The binder covered a broad, largely helical face of FliS, a flagellar secretion chaperone from Neisseriales, where leucines and other nonpolar side chains lay among charged ones.

The target sequence was: MGINRQLQQFQRAYQDDVLQTKVLGASPVELIVLLYEGAIEALEQAQKAIGDGNIPLKGKMVNKASDIIEGLRAALDFERGGDLSPRLNELYVFANQQISLGHITNDASVLQQVIDLLRELLSGWQQLARDESARRGQGIPHA

The starting design, a 74-residue minibinder, was: MSKKKREDIDEEAEAYEAIVKKYPKLDKRLAKIFLRLLYLFENDADEELYEAIEKMFGGLGPEMRKKILKILSD

Here is the predicted structure of the unmutated complex.
């Protein structure tokens, strides 16, 4: 095993530890941010796989992105979530339909439109997560 | 109607047209939903919104977090 492979394995192990810490300790908004970031990264890798002709990697990354979006949909509570839950549900259904279309047609531009839509929502979630973290840092205990 | 209020209406109409142009596969209803969510996150955040989000995603418990970690690390 070459030195470059050992460095890659070490970097992946470190990144996995950081991700685990982030996921287990995240607030709900922070976790939504991580999910959006994961879906976008998977879609970007699917686009690269389309360009490389790597059909197995495209399928894997499309499935990962679709699983993340479906997880977001499945976490929605329509009884307690008010009017925002149906709005997000409709956008997630649309996003998954477009991810499927881009996969079936091998069309990176369809995936790009989903990426762009998710990035615009992500910006909003990130702002809320930053504001939430500042609010909690003011010493308001959760209890 | 004041000049400032009319300018806000013009800016909202321009934002809607930009969304429709950028995302032509969003029908009119979806485009309005998308624009409203973007506006809400940037302009109307308050304590009630954070509480609504926590209630909205009440399914993000420890078991779901383990599933999320597996998906994200794959």
């Amino acid at each position: 095993m070459g030195i470059n492979r050992q460095l890659q394995q070490f970097q992946r192990a470190y990144q996995d530890d950081v991700l685990q810490t982030k996921v287990l300790g995240a607030s709900p908004v922070e976790l939504i941010v991580l999910l959006y970031e994961g879906a976008i990264e998977a879609l970007e890798q699917a686009q690269k796989a389309i360009g490389d002709g790597n059909i197995p990697l495209k399928g894997k990354m499309v499935n990962k992105a679709s699983d993340i979006i479906e997880g977001l949909r499945a976490a929605l509570d329509f009884e307690r979530g008010g009017d925002l839950s149906p709005r997000l549900n409709e956008l997630y259904v649309f996003a998954n339909q477009q991810i499927s279309l881009g996969h079936i047609t091998n069309d990176a531009s369809v995936l790009q439109q989903v990426i762009d839509l998710l990035r615009e929502l992500l910006s909003g979630w990130q702002q809320l997560a930053r504001d939430e973290s500042a609010r909690r840092g003011q010493g308001i205990p959760h209890a | 109607m004041s000049k400032k209020k009319r300018e806000d209406i013009d800016e909202e109409a321009e934002a809607y047209e930009a969304i429709v142009k950028k995302y032509p596969k969003l029908d009119k209803r979806l485009a309005k939903i998308f624009l409203r969510l973007l506006y809400l996150f940037e302009n109307d955040a308050d304590e009630e919104l954070y509480e609504a989000i926590e209630k909205m995603f009440g399914g993000l418990g420890p078991e779901m977090r383990k599933k999320i970690l597996k998906i994200l690390s794959d």

All structures and binding outcomes here were computed, not measured. Each variant was built on the best design so far, called the baseline, and compared with it. Below, three-letter names mark target residues unless assigned to the binder, and spelled-out names mark binder residues.

The first variant changed glutamate 47 to arginine and isoleucine 71 to glutamine. The glutamate, in helix 3, had formed a salt bridge with Arg135, and the isoleucine, in helix 4, had rested on Ile68. The predicted interface was worse than the baseline's, and both changes were dropped. Each new residue only grazed the target, so losing either the charge pair or the nonpolar contact could have been responsible.

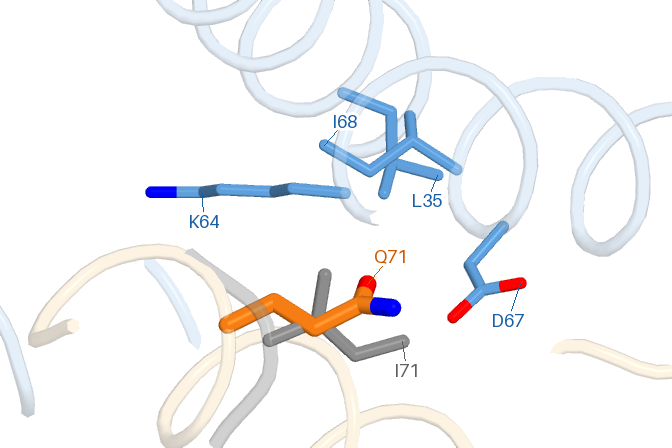
Isoleucine 71 to glutamine near Lys64, Asp67 and Ile68, with the old side chain gray, the new one orange and target residues blue. Each close-up shows one of several predicted models, with close polar atoms joined by dashes; a bond that most other predictions lack is treated as absent in the text.

Changing isoleucine 71 to leucine revisited the contact with Ile68. Next to the baseline, this variant was predicted to bind about equally well, and isoleucine stayed. Leucine lay against Asp67 and Ile68, suggesting that either branched nonpolar side chain served.

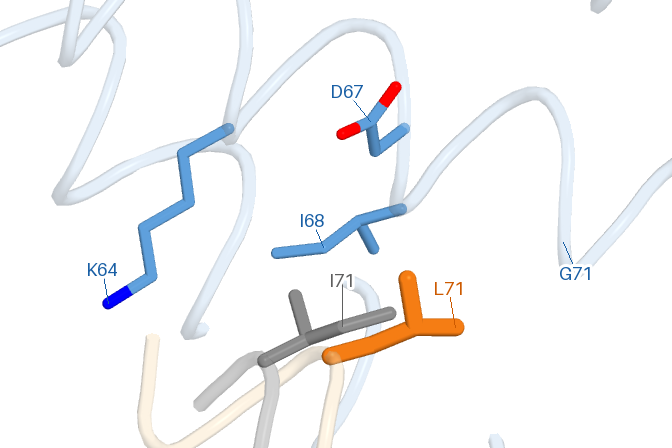
Isoleucine 71 to leucine near Asp67 and Ile68.

Lysine 4 to leucine came with isoleucine 33 to tyrosine. The lysine had no steady target contact, while the isoleucine, in helix 2, touched Arg87, Glu90 and Leu91. Stronger binding was expected, and this became the baseline. Leucine 4 stayed off the target, and the tyrosine lay against Arg87. Aromatic rings pair well with arginine, making tyrosine the likelier contributor, though it was not tested alone.

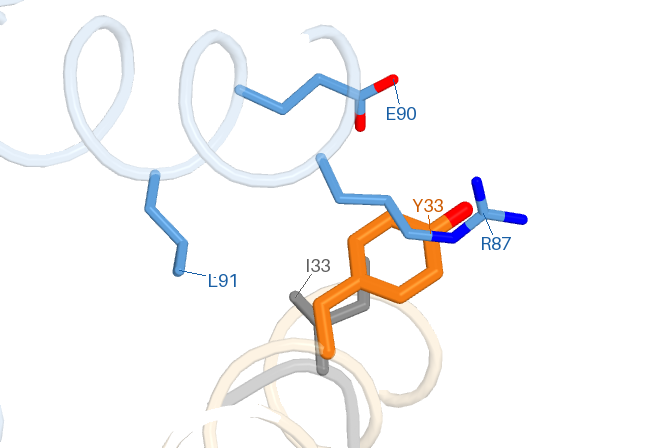
Isoleucine 33 to tyrosine beside Arg87, Glu90 and Leu91.

In helix 4, leucine 69 to threonine was paired with leucine 72 to glutamine. The former leucine had sat on Leu19, Gln20 and Val23, and the latter had brushed Leu19, Ile68 and their neighbors. The changes made predicted binding far weaker and were discarded. No reliable bound arrangement emerged, perhaps because two polar replacements left this nonpolar patch poorly covered.

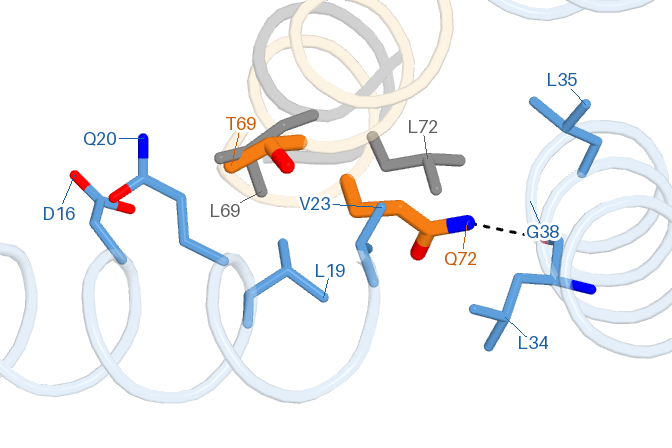
Leucine 69 to threonine and leucine 72 to glutamine near Leu19, Gln20 and Val23.

Glutamate 54 to leucine altered a helix 3 residue resting on Pro28. The modelled interface fell below the baseline's, so glutamate remained. Leucine still touched Pro28, and tyrosine 50 traded a hydrogen bond to the Leu128 backbone for one to Glu132. These shifts did not clearly explain the decline.

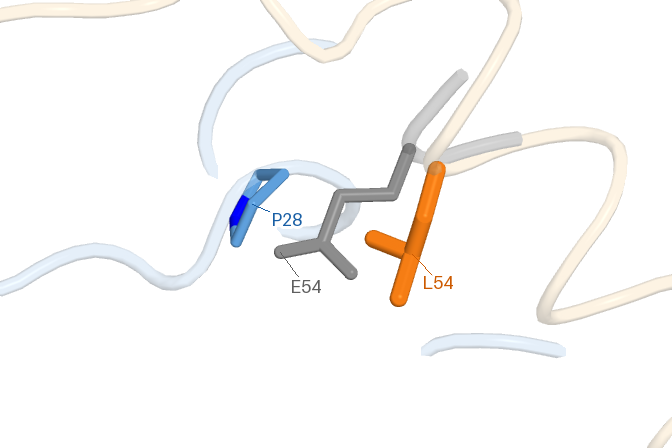
Glutamate 54 to leucine beside Pro28.

Aspartate 74 to asparagine changed the binder's C-terminal residue, which had only grazed Lys64. The variant was predicted to bind better than the baseline and replaced it. Asparagine lightly touched Lys60 and Lys64. The contacts did not explain why removing a negative charge near lysines should help.

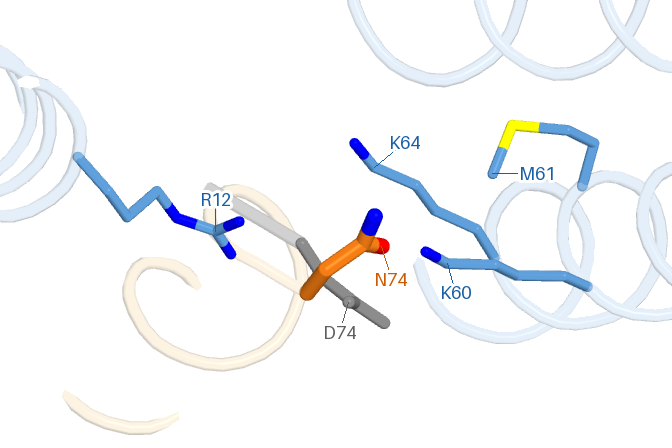
Aspartate 74 to asparagine near Lys60 and Lys64.

Another variant combined tyrosine 33 to isoleucine with glycine 58 to proline. The tyrosine had lain against Arg87 and Glu90, and the glycine, in a loop, had skimmed Ala75, Asp77 and Arg80. Far weaker binding was expected, and neither change was kept. The complex could not be modelled with confidence. Since isoleucine had been tolerated at the start, suspicion fell on proline, which restricts the backbone much more than glycine.

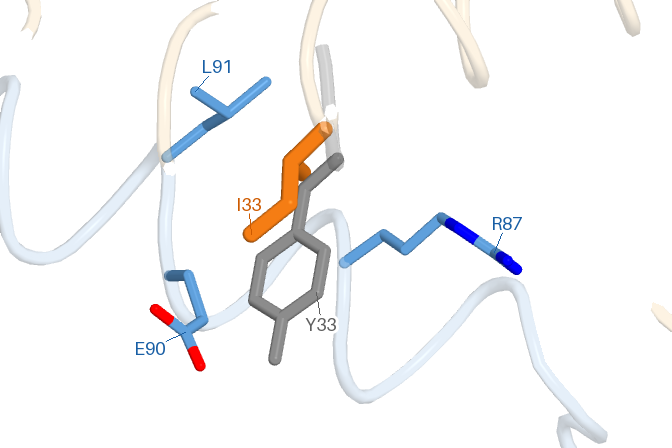
Tyrosine 33 to isoleucine beside Arg87, Glu90 and Leu91.

Leucine 30 to tyrosine accompanied arginine 65 to phenylalanine. The leucine, in helix 2, had contacted Glu90, Leu91 and Phe94. The arginine, in helix 4, had touched Leu31 and hydrogen-bonded to the backbone of Val23 and Ala26. The pair weakened predicted binding greatly and was rejected. No dependable placement was found. Phenylalanine could not supply those hydrogen bonds, though the bulkier tyrosine might also have interfered.

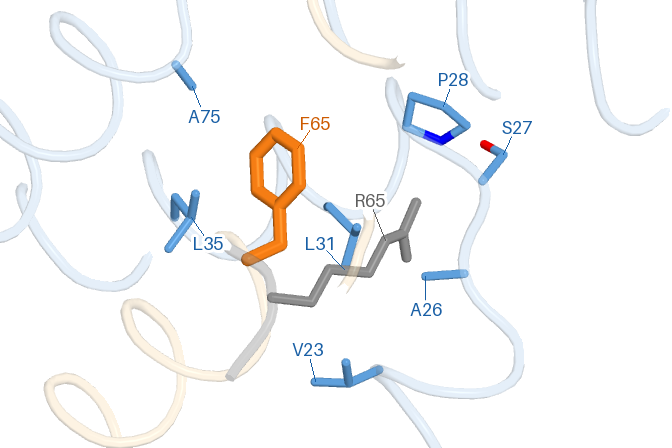
Arginine 65 to phenylalanine near Val23, Ala26 and Leu31.

Lysine 25 to phenylalanine was tried with arginine 36 to aspartate. The lysine, in the loop before helix 2, had leaned on Phe94, and the arginine, within that helix, had just reached Arg87. The predicted interface surpassed the baseline's, and both changes were carried forward. Phenylalanine covered Phe94, Gln113 and Leu117, while aspartate formed a salt bridge with Arg87. Broader packing and an opposite charge in place of a like one could both have helped.

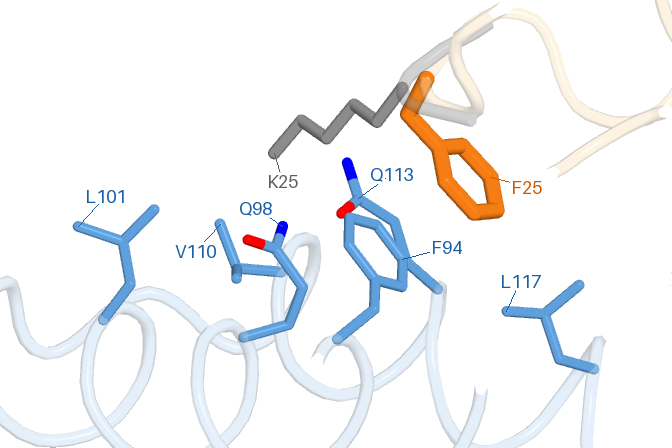
Lysine 25 to phenylalanine near Phe94, Gln113 and Leu117.

Methionine 56 to lysine altered a helix 3 residue that touched Gly81 and Leu84 and hydrogen-bonded through its backbone to Asp77 and Ser85. This variant was predicted to bind far worse than the baseline and was set aside. Lysine only lay against Asp77, without those hydrogen bonds, and neighboring phenylalanine 57 lost Leu88. A charge probably fitted poorly where methionine had tucked in.

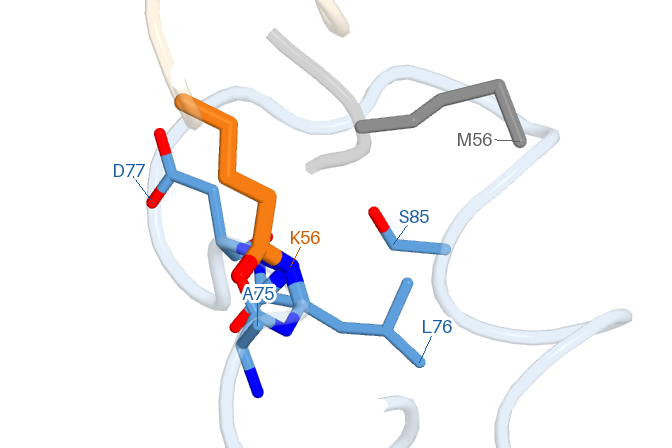
Methionine 56 to lysine near Leu76, Asp77 and Ser85, with the old binder overlaid on the new pose.

Tyrosine 50 to histidine was combined with phenylalanine 57 to tyrosine. Tyrosine 50, in helix 3, had touched Val29, Leu128 and Glu132 and hydrogen-bonded to the backbone of the latter two. The phenylalanine, in the following loop, had nestled among Ile32, Ala75, Leu76, Leu88 and Trp125. Much weaker binding was expected, so the baseline stood. Histidine lost Val29 and both hydrogen bonds. Tyrosine 57 bonded to the Leu72 backbone but lost Leu88 and Trp125. Either loss of nonpolar packing might have been costly.

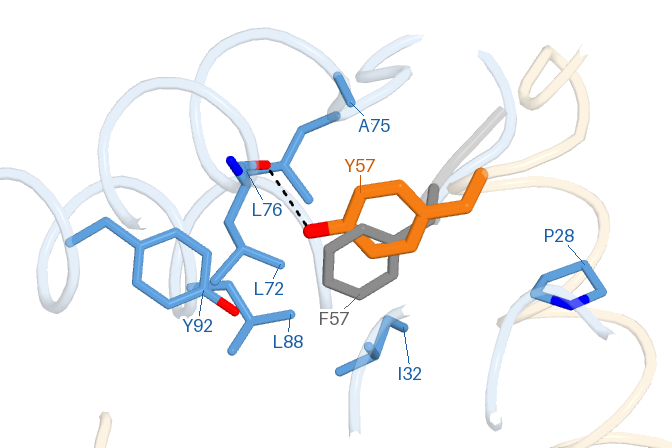
Phenylalanine 57 to tyrosine among Ile32, Leu72, Leu76 and Leu88.

Tyrosine 33 to phenylalanine came with glutamate 47 to tyrosine. The old residues had rested on Arg87 and Glu90 and grazed Arg135, respectively. The changes made computed binding far weaker and were dropped. The ring at 33 now touched Arg87 and Leu88, tyrosine 47 found no steady partner, and aspartate 36 lost its salt bridge. The arrangement around Arg87 may have been upset, but neither change could be singled out.

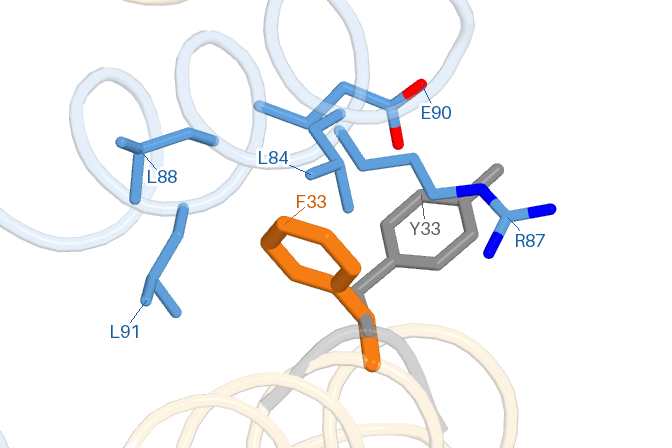
Tyrosine 33 to phenylalanine near Arg87, Leu88 and Glu90.

Phenylalanine 25 to leucine replaced the ring spanning Phe94, Gln113 and Leu117. The predicted interface was far worse than the baseline's, and phenylalanine stayed. Leucine reached Phe94 and Gln113 but missed Leu117, as the original lysine had. This single change suggested that the site needed the ring's breadth as well as nonpolar character.

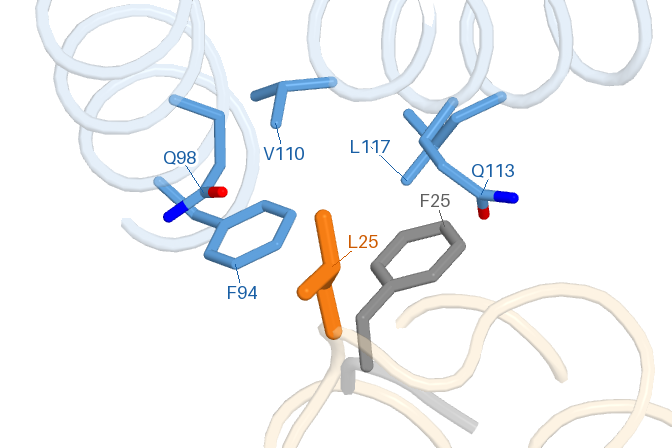
Phenylalanine 25 to leucine near Phe94, Gln113 and Leu117.

Leucine 40 to phenylalanine enlarged a helix 2 residue touching Leu84 and Trp125. The variant was predicted to bind about as well as the baseline and was not adopted. The ring kept the same partners while leucine 37 lost Leu84, so the extra bulk apparently added little.

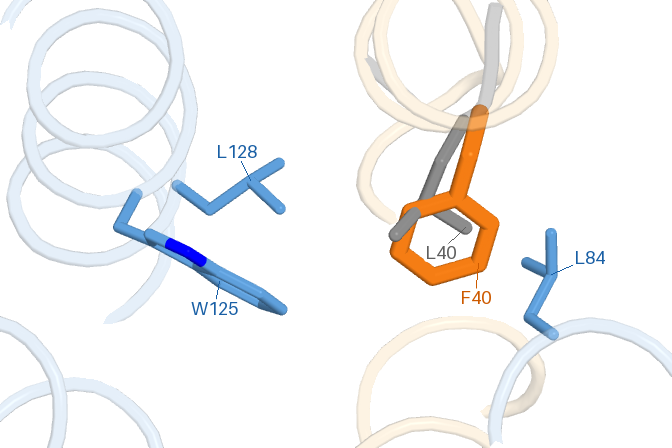
Leucine 40 to phenylalanine beside Leu84 and Trp125.

Lysine 22 to arginine was paired with leucine 69 to methionine. The lysine, in helix 1, had formed a salt bridge with Glu120, and the leucine had covered Leu19, Gln20 and Val23. Binding was expected to be on par with the baseline, which was retained. Arginine kept the bridge, and methionine exchanged Leu19 for Leu24. Preserving the charge and the nonpolar cover seemed sufficient.

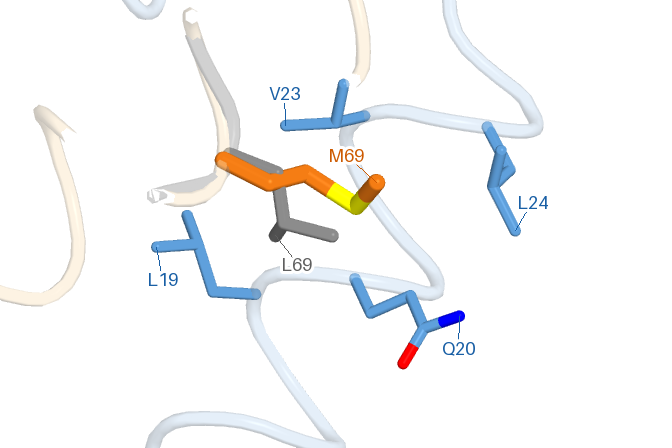
Leucine 69 to methionine near Leu19, Gln20, Val23 and Leu24.

Leucine 30 to histidine accompanied tyrosine 50 to phenylalanine. The leucine had touched Glu90 and Phe94, and the tyrosine had contacted Val29 and hydrogen-bonded to Leu128 and Glu132. The pair made little difference to predicted binding and was not kept. Histidine retained both partners and added Leu91. Phenylalanine lost the hydrogen bonds but, unlike histidine at 50, held on to Val29, hinting that ring packing mattered more there.

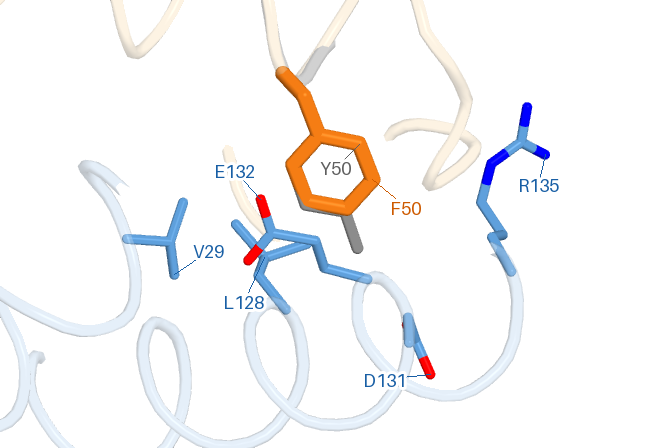
Tyrosine 50 to phenylalanine near Val29, Leu128 and Glu132.

Leucine 26 to histidine was tried with phenylalanine 34 to tyrosine. The loop leucine had sat on Phe94 and Leu117, and the phenylalanine, in helix 2, on Leu91, Leu117, Glu120 and Leu121. The modelled interface was much poorer than the baseline's, and both were discarded. Histidine made no steady contact, while tyrosine gained hydrogen bonds to Glu120 and the Leu117 backbone. Those bonds apparently could not offset the lost packing or the cost of burying a hydroxyl.

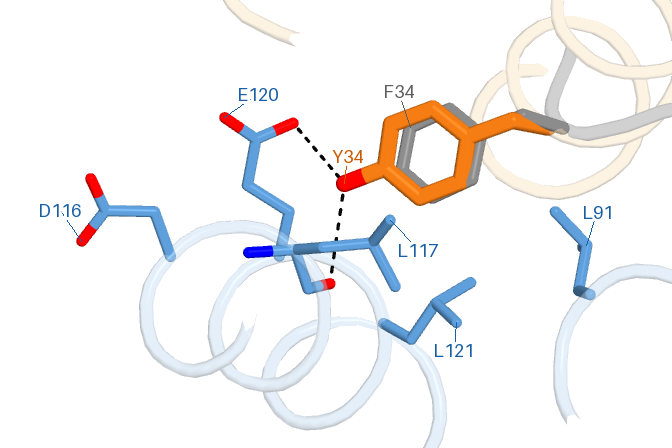
Phenylalanine 34 to tyrosine among Leu91, Leu117, Glu120 and Leu121.

Leucine 26 to arginine was combined with arginine 65 to phenylalanine, replacing the residue on Phe94 and Leu117 and the one bonded to Val23 and Ala26. The variant was predicted to bind far worse than the baseline and was rejected. Arginine 26 hydrogen-bonded to Gln97 instead, and phenylalanine 65 lay on Val23, Leu31 and Leu35 without the backbone bonds. Both positions had figured in earlier steep declines, so either could have been responsible.

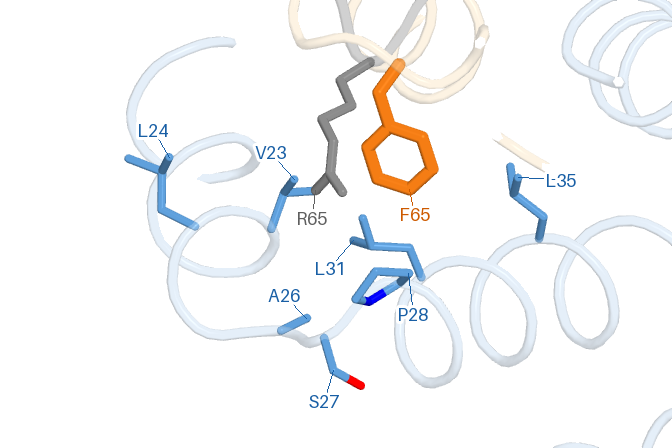
Arginine 65 to phenylalanine beside Val23, Ala26, Leu31 and Leu35.

The best design carried lysine 4 to leucine, lysine 25 to phenylalanine, isoleucine 33 to tyrosine, arginine 36 to aspartate and aspartate 74 to asparagine. Its interface was modelled confidently, and it was predicted to bind far better than the start.

Its sequence was: MSKLKREDIDEEAEAYEAIVKKYPFLDKRLAKYFLDLLYLFENDADEELYEAIEKMFGGLGPEMRKKILKILSN

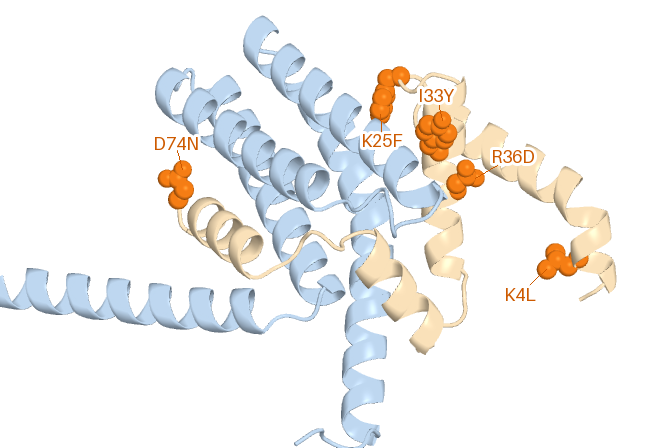
The final complex, with the target pale blue, the binder pale orange and side chains differing from the start as orange spheres.

Overall, the predictions favored nonpolar cover of this target's hydrophobic patches. Single changes gave the clearest support, for the binder's Phe25 across the target's Phe94 and Leu117, and for its Met56 beside the target's Leu84. Paired changes suggested keeping the binder's Leu26, Phe34, Phe57 and Leu72, a six-membered ring at 50, and leucine or methionine at 69. Positions 40 and 71 accepted similar nonpolar alternatives.

Among polar contacts, the predictions favored a positive residue at 22 facing Glu120, tyrosine 33 and aspartate 36 at Arg87, and arginine 65 reaching the target's backbone. For less clear reasons, they also preferred glutamate 54 and asparagine 74. They argued against a smaller side chain at 25, lysine at 56, probably proline at 58, and trading nonpolar packing for new hydrogen bonds.